Nanobody recognition of a polyketide synthase dehydratase domain

An exposed protein strand poses a double problem for a binder: its backbone needs precisely placed hydrogen-bond partners, while its hydrophobic side chains need cover. The site here combined such a strand with charged neighbors, on a bacterial polyketide synthase dehydratase domain-containing protein, possibly represented by just one domain. The binder was a nanobody. All structures and outcomes were predictions, unsupported by any measurement of affinity.

Target sequence: MLFHGPRFHAIHSIEGASAEGIRATLTGARELGWPGEAQRTDPAIVDGALQLALLWTRERLGQASLLMAIAAFDWQASGPVEGPVRAVVQGREADSAHAVCDVWLEDARGAIVGALRGVETIVRPAEVRAPHLVETGPAS

Starting nanobody: EVQLVESGGGLVQAGGSLRLFCAASGFTFSLSAMAWLRQAPGKRREWVALIFPLGQTYYADSVKDRFTISRDNAKNTVSLQMNSLKPEDTAIYFCARYLRYRIWLWGQGTQVTVSS

Here is the predicted structure of the unmutated complex.
Amino acid sequence: MLFHGPRFHAIHSIEGASAEGIRATLTGARELGWPGEAQRTDPAIVDGALQLALLWTRERLGQASLLMAIAAFDWQASGPVEGPVRAVVQGREADSAHAVCDVWLEDARGAIVGALRGVETIVRPAEVRAPHLVETGPAS
Amino acid sequence: EVQLVESGGGLVQAGGSLRLFCAASGFTFSLSAMAWLRQAPGKRREWVALIFPLGQTYYADSVKDRFTISRDNAKNTVSLQMNSLKPEDTAIYFCARYLRYRIWLWGQGTQVTVSS
């Protein structure tokens, strides 16, 4: 778990939310006073981005949801980011059980500093069920 | 590139225990849900246990409280501890990773045989 609730509040503000996505401002680990200095990413920004994705999908699906996978994680900066980070959750699709979005991250200058691409979530299952699994196949 | 290699299967008497391991490579392990599936002779492949990237776990009713799924993101492994084994647990057990869009991939499997 990359965060512990409100005490590590990387989401500074949410400027908009809809079925299409979320626009928000995140605060980085350095400004939040997080320990652990030699980081390759900004863990507060990454946690905030993930929380926004989960928030969007929870609102979109109407239920608590769980992170299933992230297809790709891109980080362009050389560590924690100074100043506010703009986050844009861009919804790709949703049905009654699954949602998919991307989260794009920009620094104060508008330069892309990272992205979570293909963030997939599902509604909280009561049990493991075949209806959440549409297609399977061997690896290799 | 993607590989899922199961191990730890074998013959065990009813009431015994086994621990299965899955070594994963060729993808970012920590960012994917992982699962164990099983297939008994003449039956459909069924879900046994599921573990999400953030650590939440879910189990089929038939194995709940007897089996434990866990993951080690530092070693890129997922494990299944199987206790109080019954003959009906006899199956080929497959390690599976979530790819995307409800598509899962699984390995070659490891045989578990529980004798009475």
């Amino acid at each position: 778990m990359l965060f512990h609730g409100p005490r590590f509040h990387a989401i500074h503000s949410i400027e908009g939310a809809s079925a299409e996505g979320i626009r928000a401002t995140l605060t980085g680990a350095r400004e939040l006073g997080w320990p652990g200095e030699a980081q390759r990413t900004d863990p507060a920004i990454v946690d905030g981005a993930l929380q926004l994705a989960l928030l969007w999908t929870r609102e979109r699906l109407g239920q608590a949801s769980l992170l299933m996978a992230i297809a790709a994680f891109d980080w362009q900066a050389s560590g924690p980011v100074e100043g506010p980070v703009r986050a844009v959750v861009q919804g790709r699709e949703a049905d009654s059980a699954h949602a998919v979005c991307d989260v794009w991250l920009e620094d104060a200058r508008g330069a892309i500093v990272g992205a979570l691409r293909g963030v997939e979530t599902i509604v909280r299952p009561a049990e493991v069920r075949a209806p959440h699994l549409v297609e399977t196949g061997p690896a290799s | 590139e993607v590989q899922l290699v199961e191990s730890g299967g074998g013959l065990v008497q009813a009431g015994g225990s086994l621990r299965l391991f899955c070594a994963a490579s060729g993808f970012t392990f920590s960012l994917s849900a992982m699962a164990w599936l099983r297939q008994a002779p003449g039956k459909r492949r069924e879900w046994v246990a599921l573990i999400f990237p953030l650590g939440q776990t879910y189990y089929a009713d038939s194995v709940k409280d007897r089996f434990t799924i866990s993951r080690d993101n530092a070693k890129n492994t997922v494990s299944l501890q199987m206790n109080s084994l019954k003959p009906e647990d006899t199956a080929i057990y497959f390690c599976a990773r979530y790819l995307r869009y409800r598509i899962w991939l699984w390995g070659q499997g490891t045989q578990v045989t529980v004798s009475s």

Numbering is sequential along each chain, without an antibody scheme, and residues belong to the binder unless called the target's. Initially, the loops CDR1 and CDR2 lay along target Leu66 to Ile70, CDR3 reached target Asp95 and Glu120, and framework Trp106 met the target's C-terminal tail. Each mutant was compared with the working design, the best up to that point.

The mutant combining Leu31 to Thr in CDR1 with Leu105 to Val in CDR3 underperformed in silico. Thr31 kept the backbone hydrogen bond and packing with target Ile70. Val105, however, only grazed target Thr136, whereas leucine had rested against target Pro138 and Ala139. Shorter reach may have been the cost, though neither mutation was tested alone.

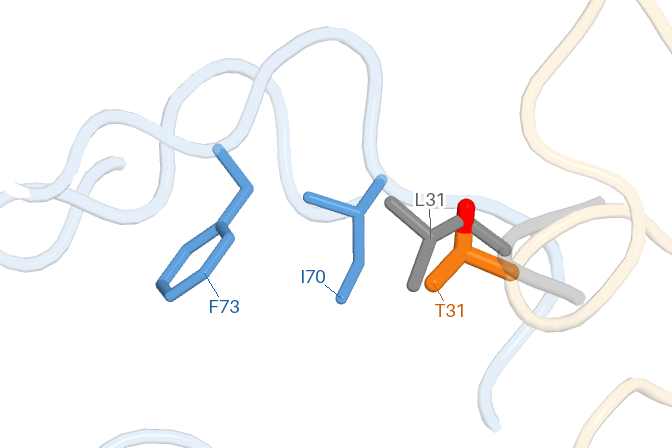
Leu31 to Thr near target Ile70 and Phe73, with the old side chain gray, the new one orange and target residues blue. Only one of the repeated predictions is pictured each time, with dashes for its possible hydrogen bonds; some don't hold up in repeat predictions, and the text doesn't count them.

Leu31 to Gln, together with Pro53 to Leu in CDR2, was favored by the calculation. Gln31 added a hydrogen bond to the backbone of target Ile70. Leu53, which has the amide hydrogen that proline lacks, bonded backbone to backbone with target Leu67 and extended its packing from target Leu67 and Met68 to Ala69 and Ile70. Either gain could have helped, and both mutations entered the working design.

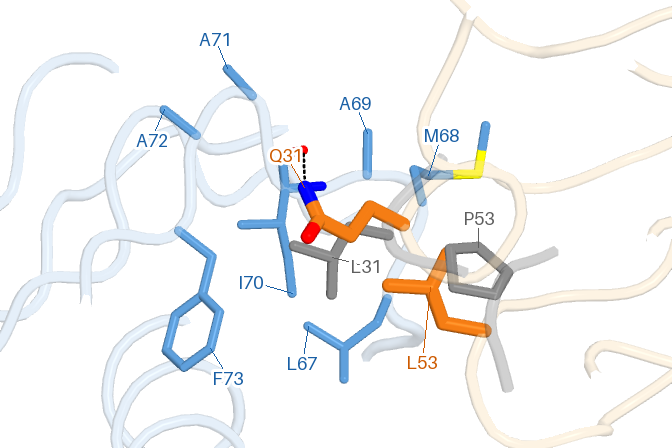
Leu31 to Gln and Pro53 to Leu beside target Leu67 to Phe73.

Arg102 to Asn in CDR3 left the modelled interaction essentially unchanged. A salt bridge to target Asp95 and contact with target His98 gave way to a backbone hydrogen bond with target His132. The salt bridge appeared replaceable, but arginine stayed.

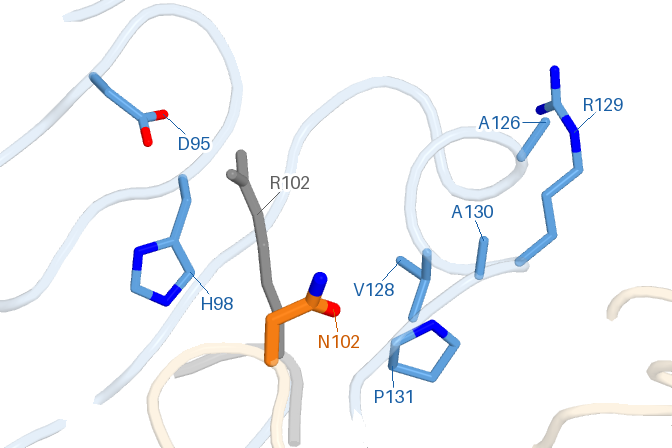
Arg102 to Asn with target Asp95, His98 and nearby residues.

For Leu53 to Val, the predicted effect was neutral. Valine lost touch with target Ala69 and Ile70 but preserved the bond to target Leu67, suggesting that backbone pairing mattered more than side-chain length.

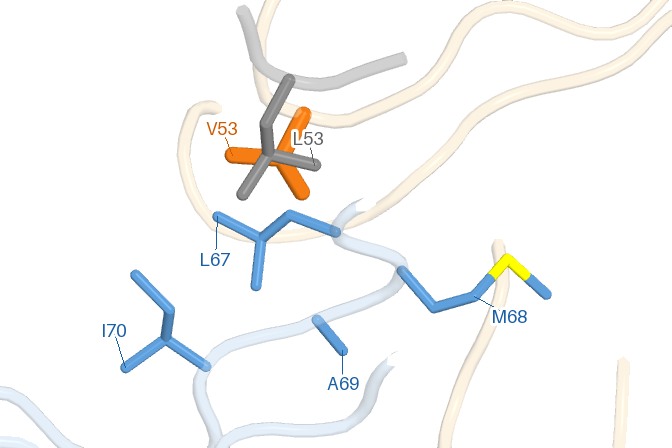
Leu53 to Val beside target Leu67 to Ile70.

Pairing Tyr98 to Leu in CDR3 with Arg102 to Asn was strongly disfavored by the calculation, and no reliable binding arrangement emerged. Tyr98 had lain against target Met68 and Ala69 and hydrogen-bonded to target Glu120. Because Asn102 alone had been tolerated, losing the tyrosine's ring and hydroxyl was the likelier cause.

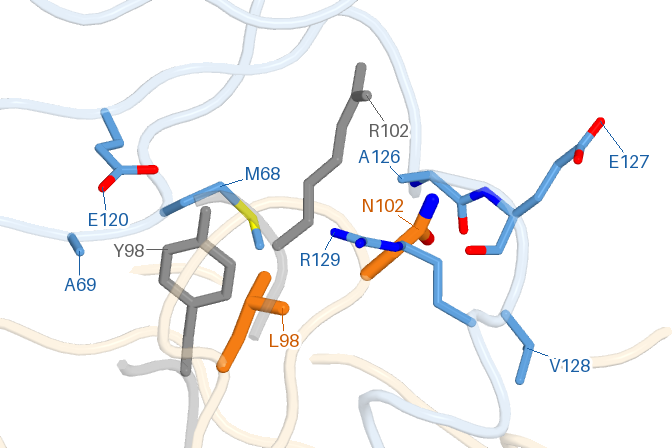
Tyr98 to Leu and Arg102 to Asn, laid onto the earlier design's pose, near target Met68, Ala69 and Glu120.

With Gln31 to Leu and the CDR3 mutations Tyr101 to Phe and Ile103 to Pro, the modelled interaction became much weaker. Leu31 gave up the extra bond to target Ile70, Phe101 lost the hydrogen bonds to target Glu93 and Glu120, and Pro103 merely brushed target Thr136. The binder also shifted, separating Tyr98 from target Ala69 and Glu120. No single mutation could be blamed.

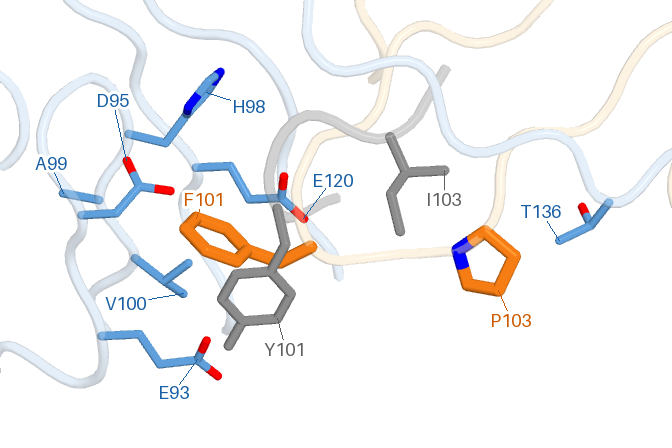
Tyr101 to Phe and Ile103 to Pro near target Glu93, Glu120 and Thr136.

Phe52 to Lys in CDR2 had a large negative predicted effect, leaving no dependable model of the complex. The ring had covered target Leu66, Met68, Ile122 and Pro125. This hydrophobic patch probably offered nothing to repay the cost of removing water from a charged amine.

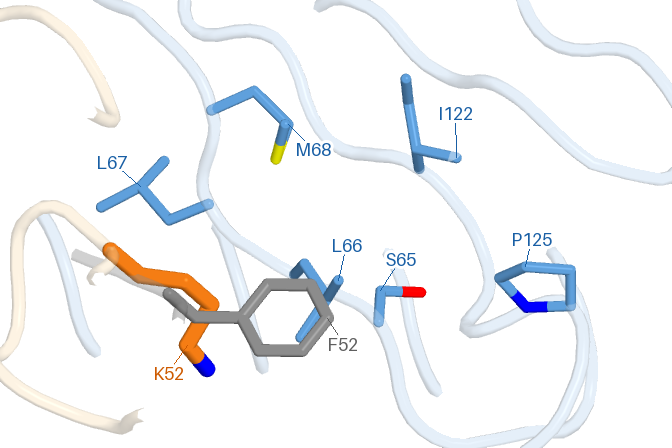
Phe52 to Lys near target Leu66, Met68, Ile122 and Pro125.

Leu50 to Phe, also in CDR2, performed on a par with the working design in silico. Leucine had scarcely reached target Pro125, and the larger ring found target Leu133, without evident benefit.

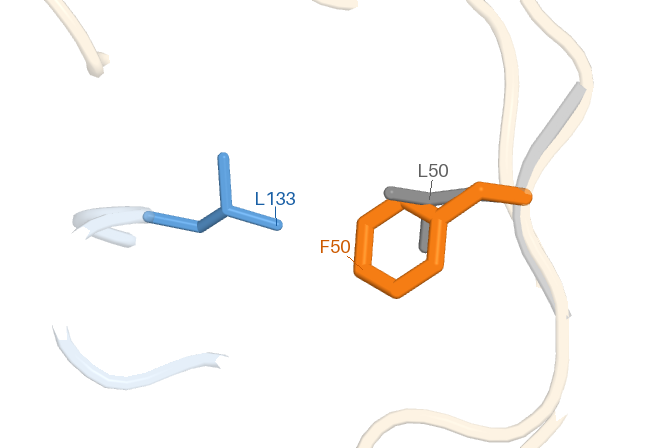
Leu50 to Phe near target Leu133, with the old binder laid onto the new pose.

Gln56 to Ile in the same loop underperformed by a wide margin in silico. Both side chains touched target Leu66, and elsewhere only Trp106's contact with target Glu135 disappeared. The contacts did not explain so large a drop.

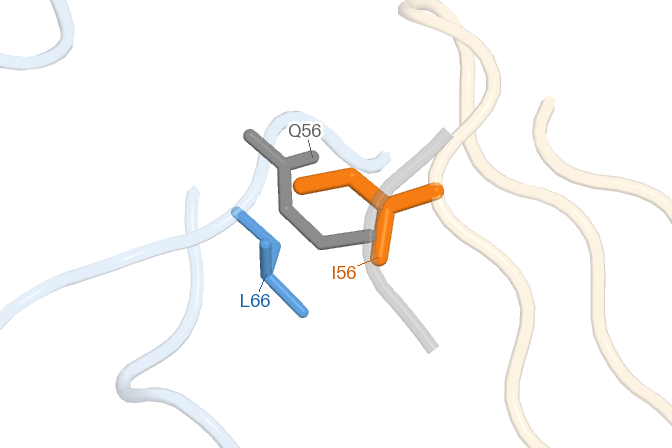
Gln56 to Ile beside target Leu66.

The calculation was indifferent to Phe52 to Ile. Isoleucine retained only target Leu66 from the ring's patch, while new contacts arose elsewhere, including framework Leu37 with target Leu133. Set beside the lysine result, this suggested that position 52 needed hydrophobicity more than aromaticity. Phenylalanine was retained.

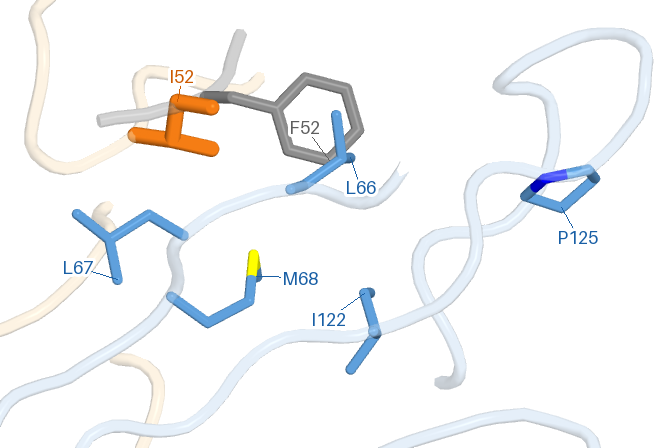
Phe52 to Ile near target Leu66, Met68, Ile122 and Pro125.

Combining Ser32 to Asp in CDR1, Leu53 to Ile and Tyr101 to Ser weakened the modelled interaction. Asp32 brought a charge to the edge of nonpolar target Met68, Ala69 and Ile70, and Ile53 covered less of that strand. Ser101 kept its backbone bond to target Glu120 but no longer reached target Glu93 or Val100. The misplaced charge and the lost ring were both plausible causes.

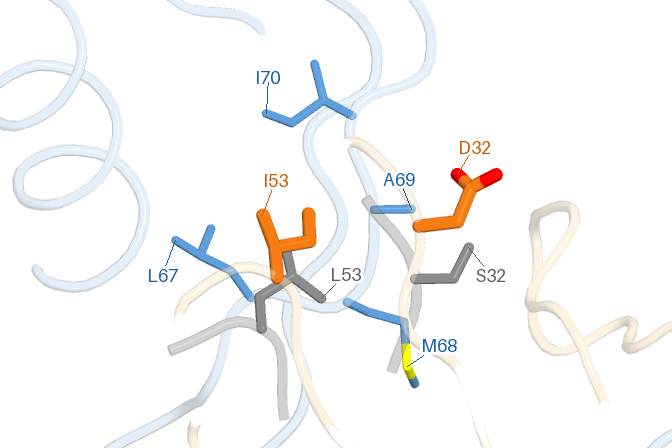
Leu53 to Ile and Ser32 to Asp beside target Leu67 to Ile70.

Ser32 to Phe outperformed the working design in silico. Serine had made only glancing contact with target Met68, whereas the ring settled against target Ala69, presumably burying more nonpolar surface. This single mutation was carried forward.

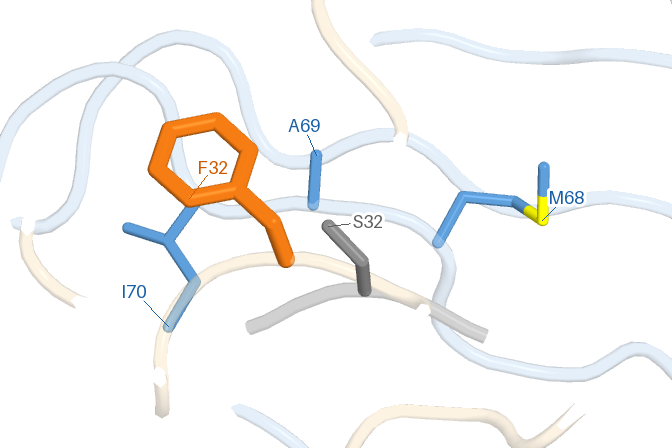
Ser32 to Phe beside target Met68, Ala69 and Ile70.

Gln31 to Phe, Tyr58 to Trp in CDR2 and Arg102 to Gln together had no clear predicted effect. Phe31 traded the extra hydrogen bond for contact with target Phe73. Trp58 left target Pro125 and only skimmed target Arg129, while Gln102 stayed against target His98 without the salt bridge. Gains and losses may have cancelled.

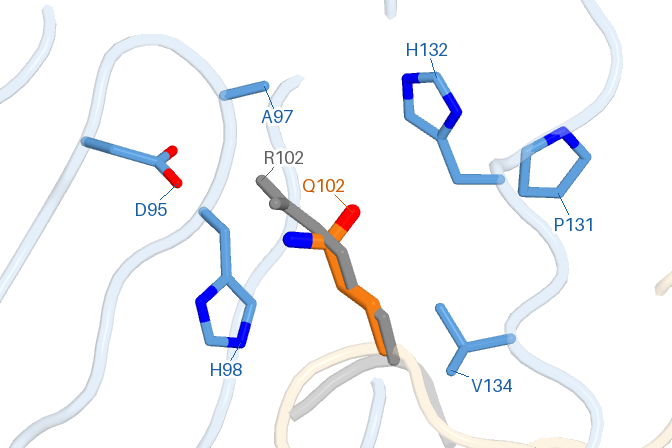
Arg102 to Gln near target Asp95 and His98.

The predicted effect of Ile103 to Arg with Leu105 to Pro was negative. Arg103 reached target Thr136, but Pro105 lost that contact and most of its hold on target Ala139. The binder shifted, again drawing Tyr98 away from target Ala69 and Glu120. Proline may have constrained the loop, although its effect was not isolated.

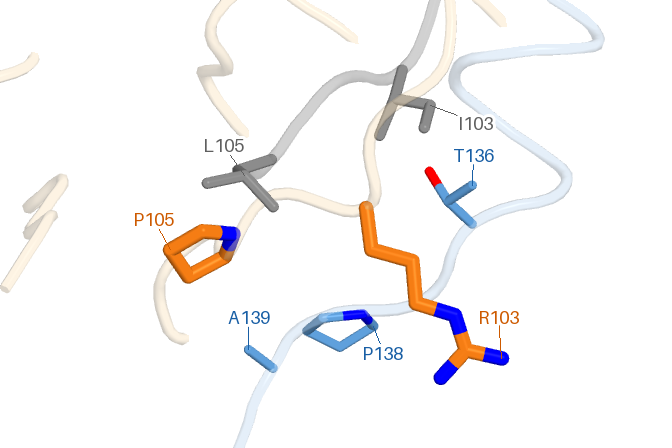
Leu105 to Pro and Ile103 to Arg near target Thr136, Pro138 and Ala139, with the old binder laid onto the new pose.

Leu50 to Asn was neither favored nor disfavored by the calculation. A marginal contact with target Leu133 became an equally marginal one with target Val128. Having accepted both aromatic and polar replacements, the position seemed peripheral.

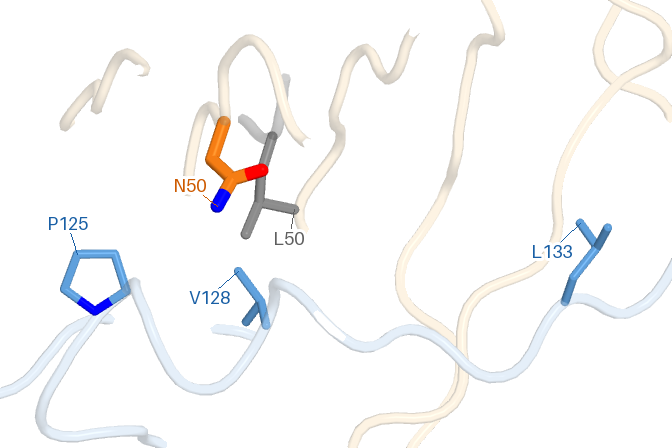
Leu50 to Asn near target Pro125, Val128 and Leu133.

Under Leu53 to Ile with Tyr101 to Arg, the modelled interaction held steady. Ile53 preserved the backbone bond to target Leu67. Arg101 kept the one to target Glu120 and formed a salt bridge with target Glu93, perhaps offsetting the ring's lost packing. Neither mutation was adopted.

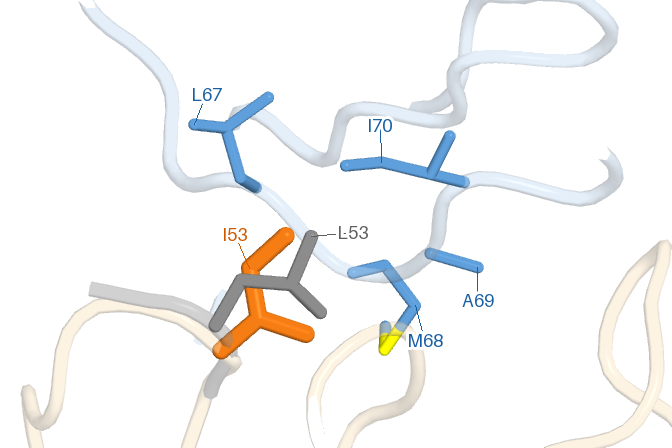
Leu53 to Ile beside target Leu67 to Ile70.

Tyr58 to Asp, Ile103 to Leu and Trp104 to Asp in CDR3 together strengthened the modelled interaction. Asp58 exchanged packing against target Pro125 for a salt bridge with target Arg129. Leu103 made only light contacts, and Asp104 had no lasting partner where tryptophan had engaged target Met68, Leu133 and Val134. The binder shifted, bringing framework Leu37, Gln39 and Arg45 against the target's tail. Tyr98 again left target Ala69 and Glu120, so that loss did not always mean a poorer prediction. The salt bridge and framework contacts may have compensated, but credit belonged to the three mutations jointly, and all were kept.

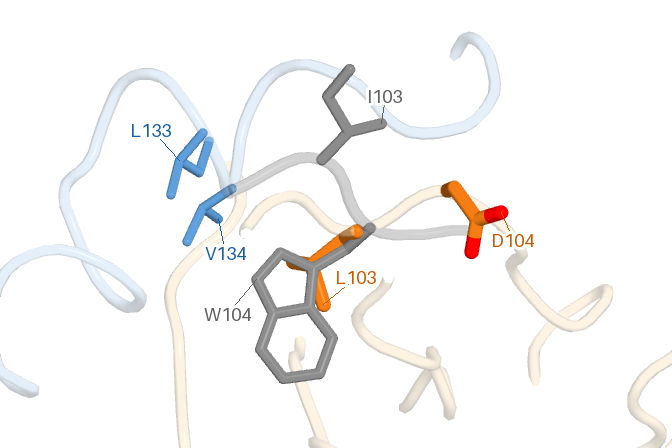
Trp104 to Asp and Ile103 to Leu near target Leu133 and Val134, with the old binder laid onto the new pose.

This mutant was the best overall, carrying Gln31, Phe32, Leu53, Asp58, Leu103 and Asp104. Its interface was confidently modelled, and it far outperformed the starting nanobody in silico.

Final nanobody: EVQLVESGGGLVQAGGSLRLFCAASGFTFSQFAMAWLRQAPGKRREWVALIFLLGQTDYADSVKDRFTISRDNAKNTVSLQMNSLKPEDTAIYFCARYLRYRLDLWGQGTQVTVSS

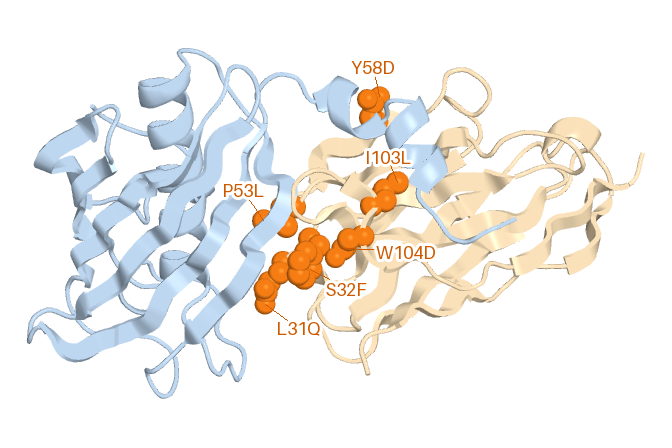
The final complex, with the target pale blue, the binder pale orange and side chains that differ from the start as orange spheres.

The predictions favored a binder that paired with the target's Leu66 to Ile70 strand through the backbones of positions 31, 33 and 53, and covered it with nonpolar side chains: phenylalanine at 32, phenylalanine or isoleucine at 52, and an aliphatic residue at 53. They supported keeping Gln56 and Tyr98, the latter finally lying against target Met68 and Val128. Around this core, the favored design used Tyr101 against target His98 and Glu120 to Ile122, an acid at 58 opposite target Arg129, and framework residues including Trp106 along the tail. Positions 50 and 102 tolerated variety. The clearest things to avoid were lysine at 52 and isoleucine at 56. Leucine at 98, aspartate at 32 and proline at 103 or 105 also appeared in disfavored mutants, though only alongside other mutations.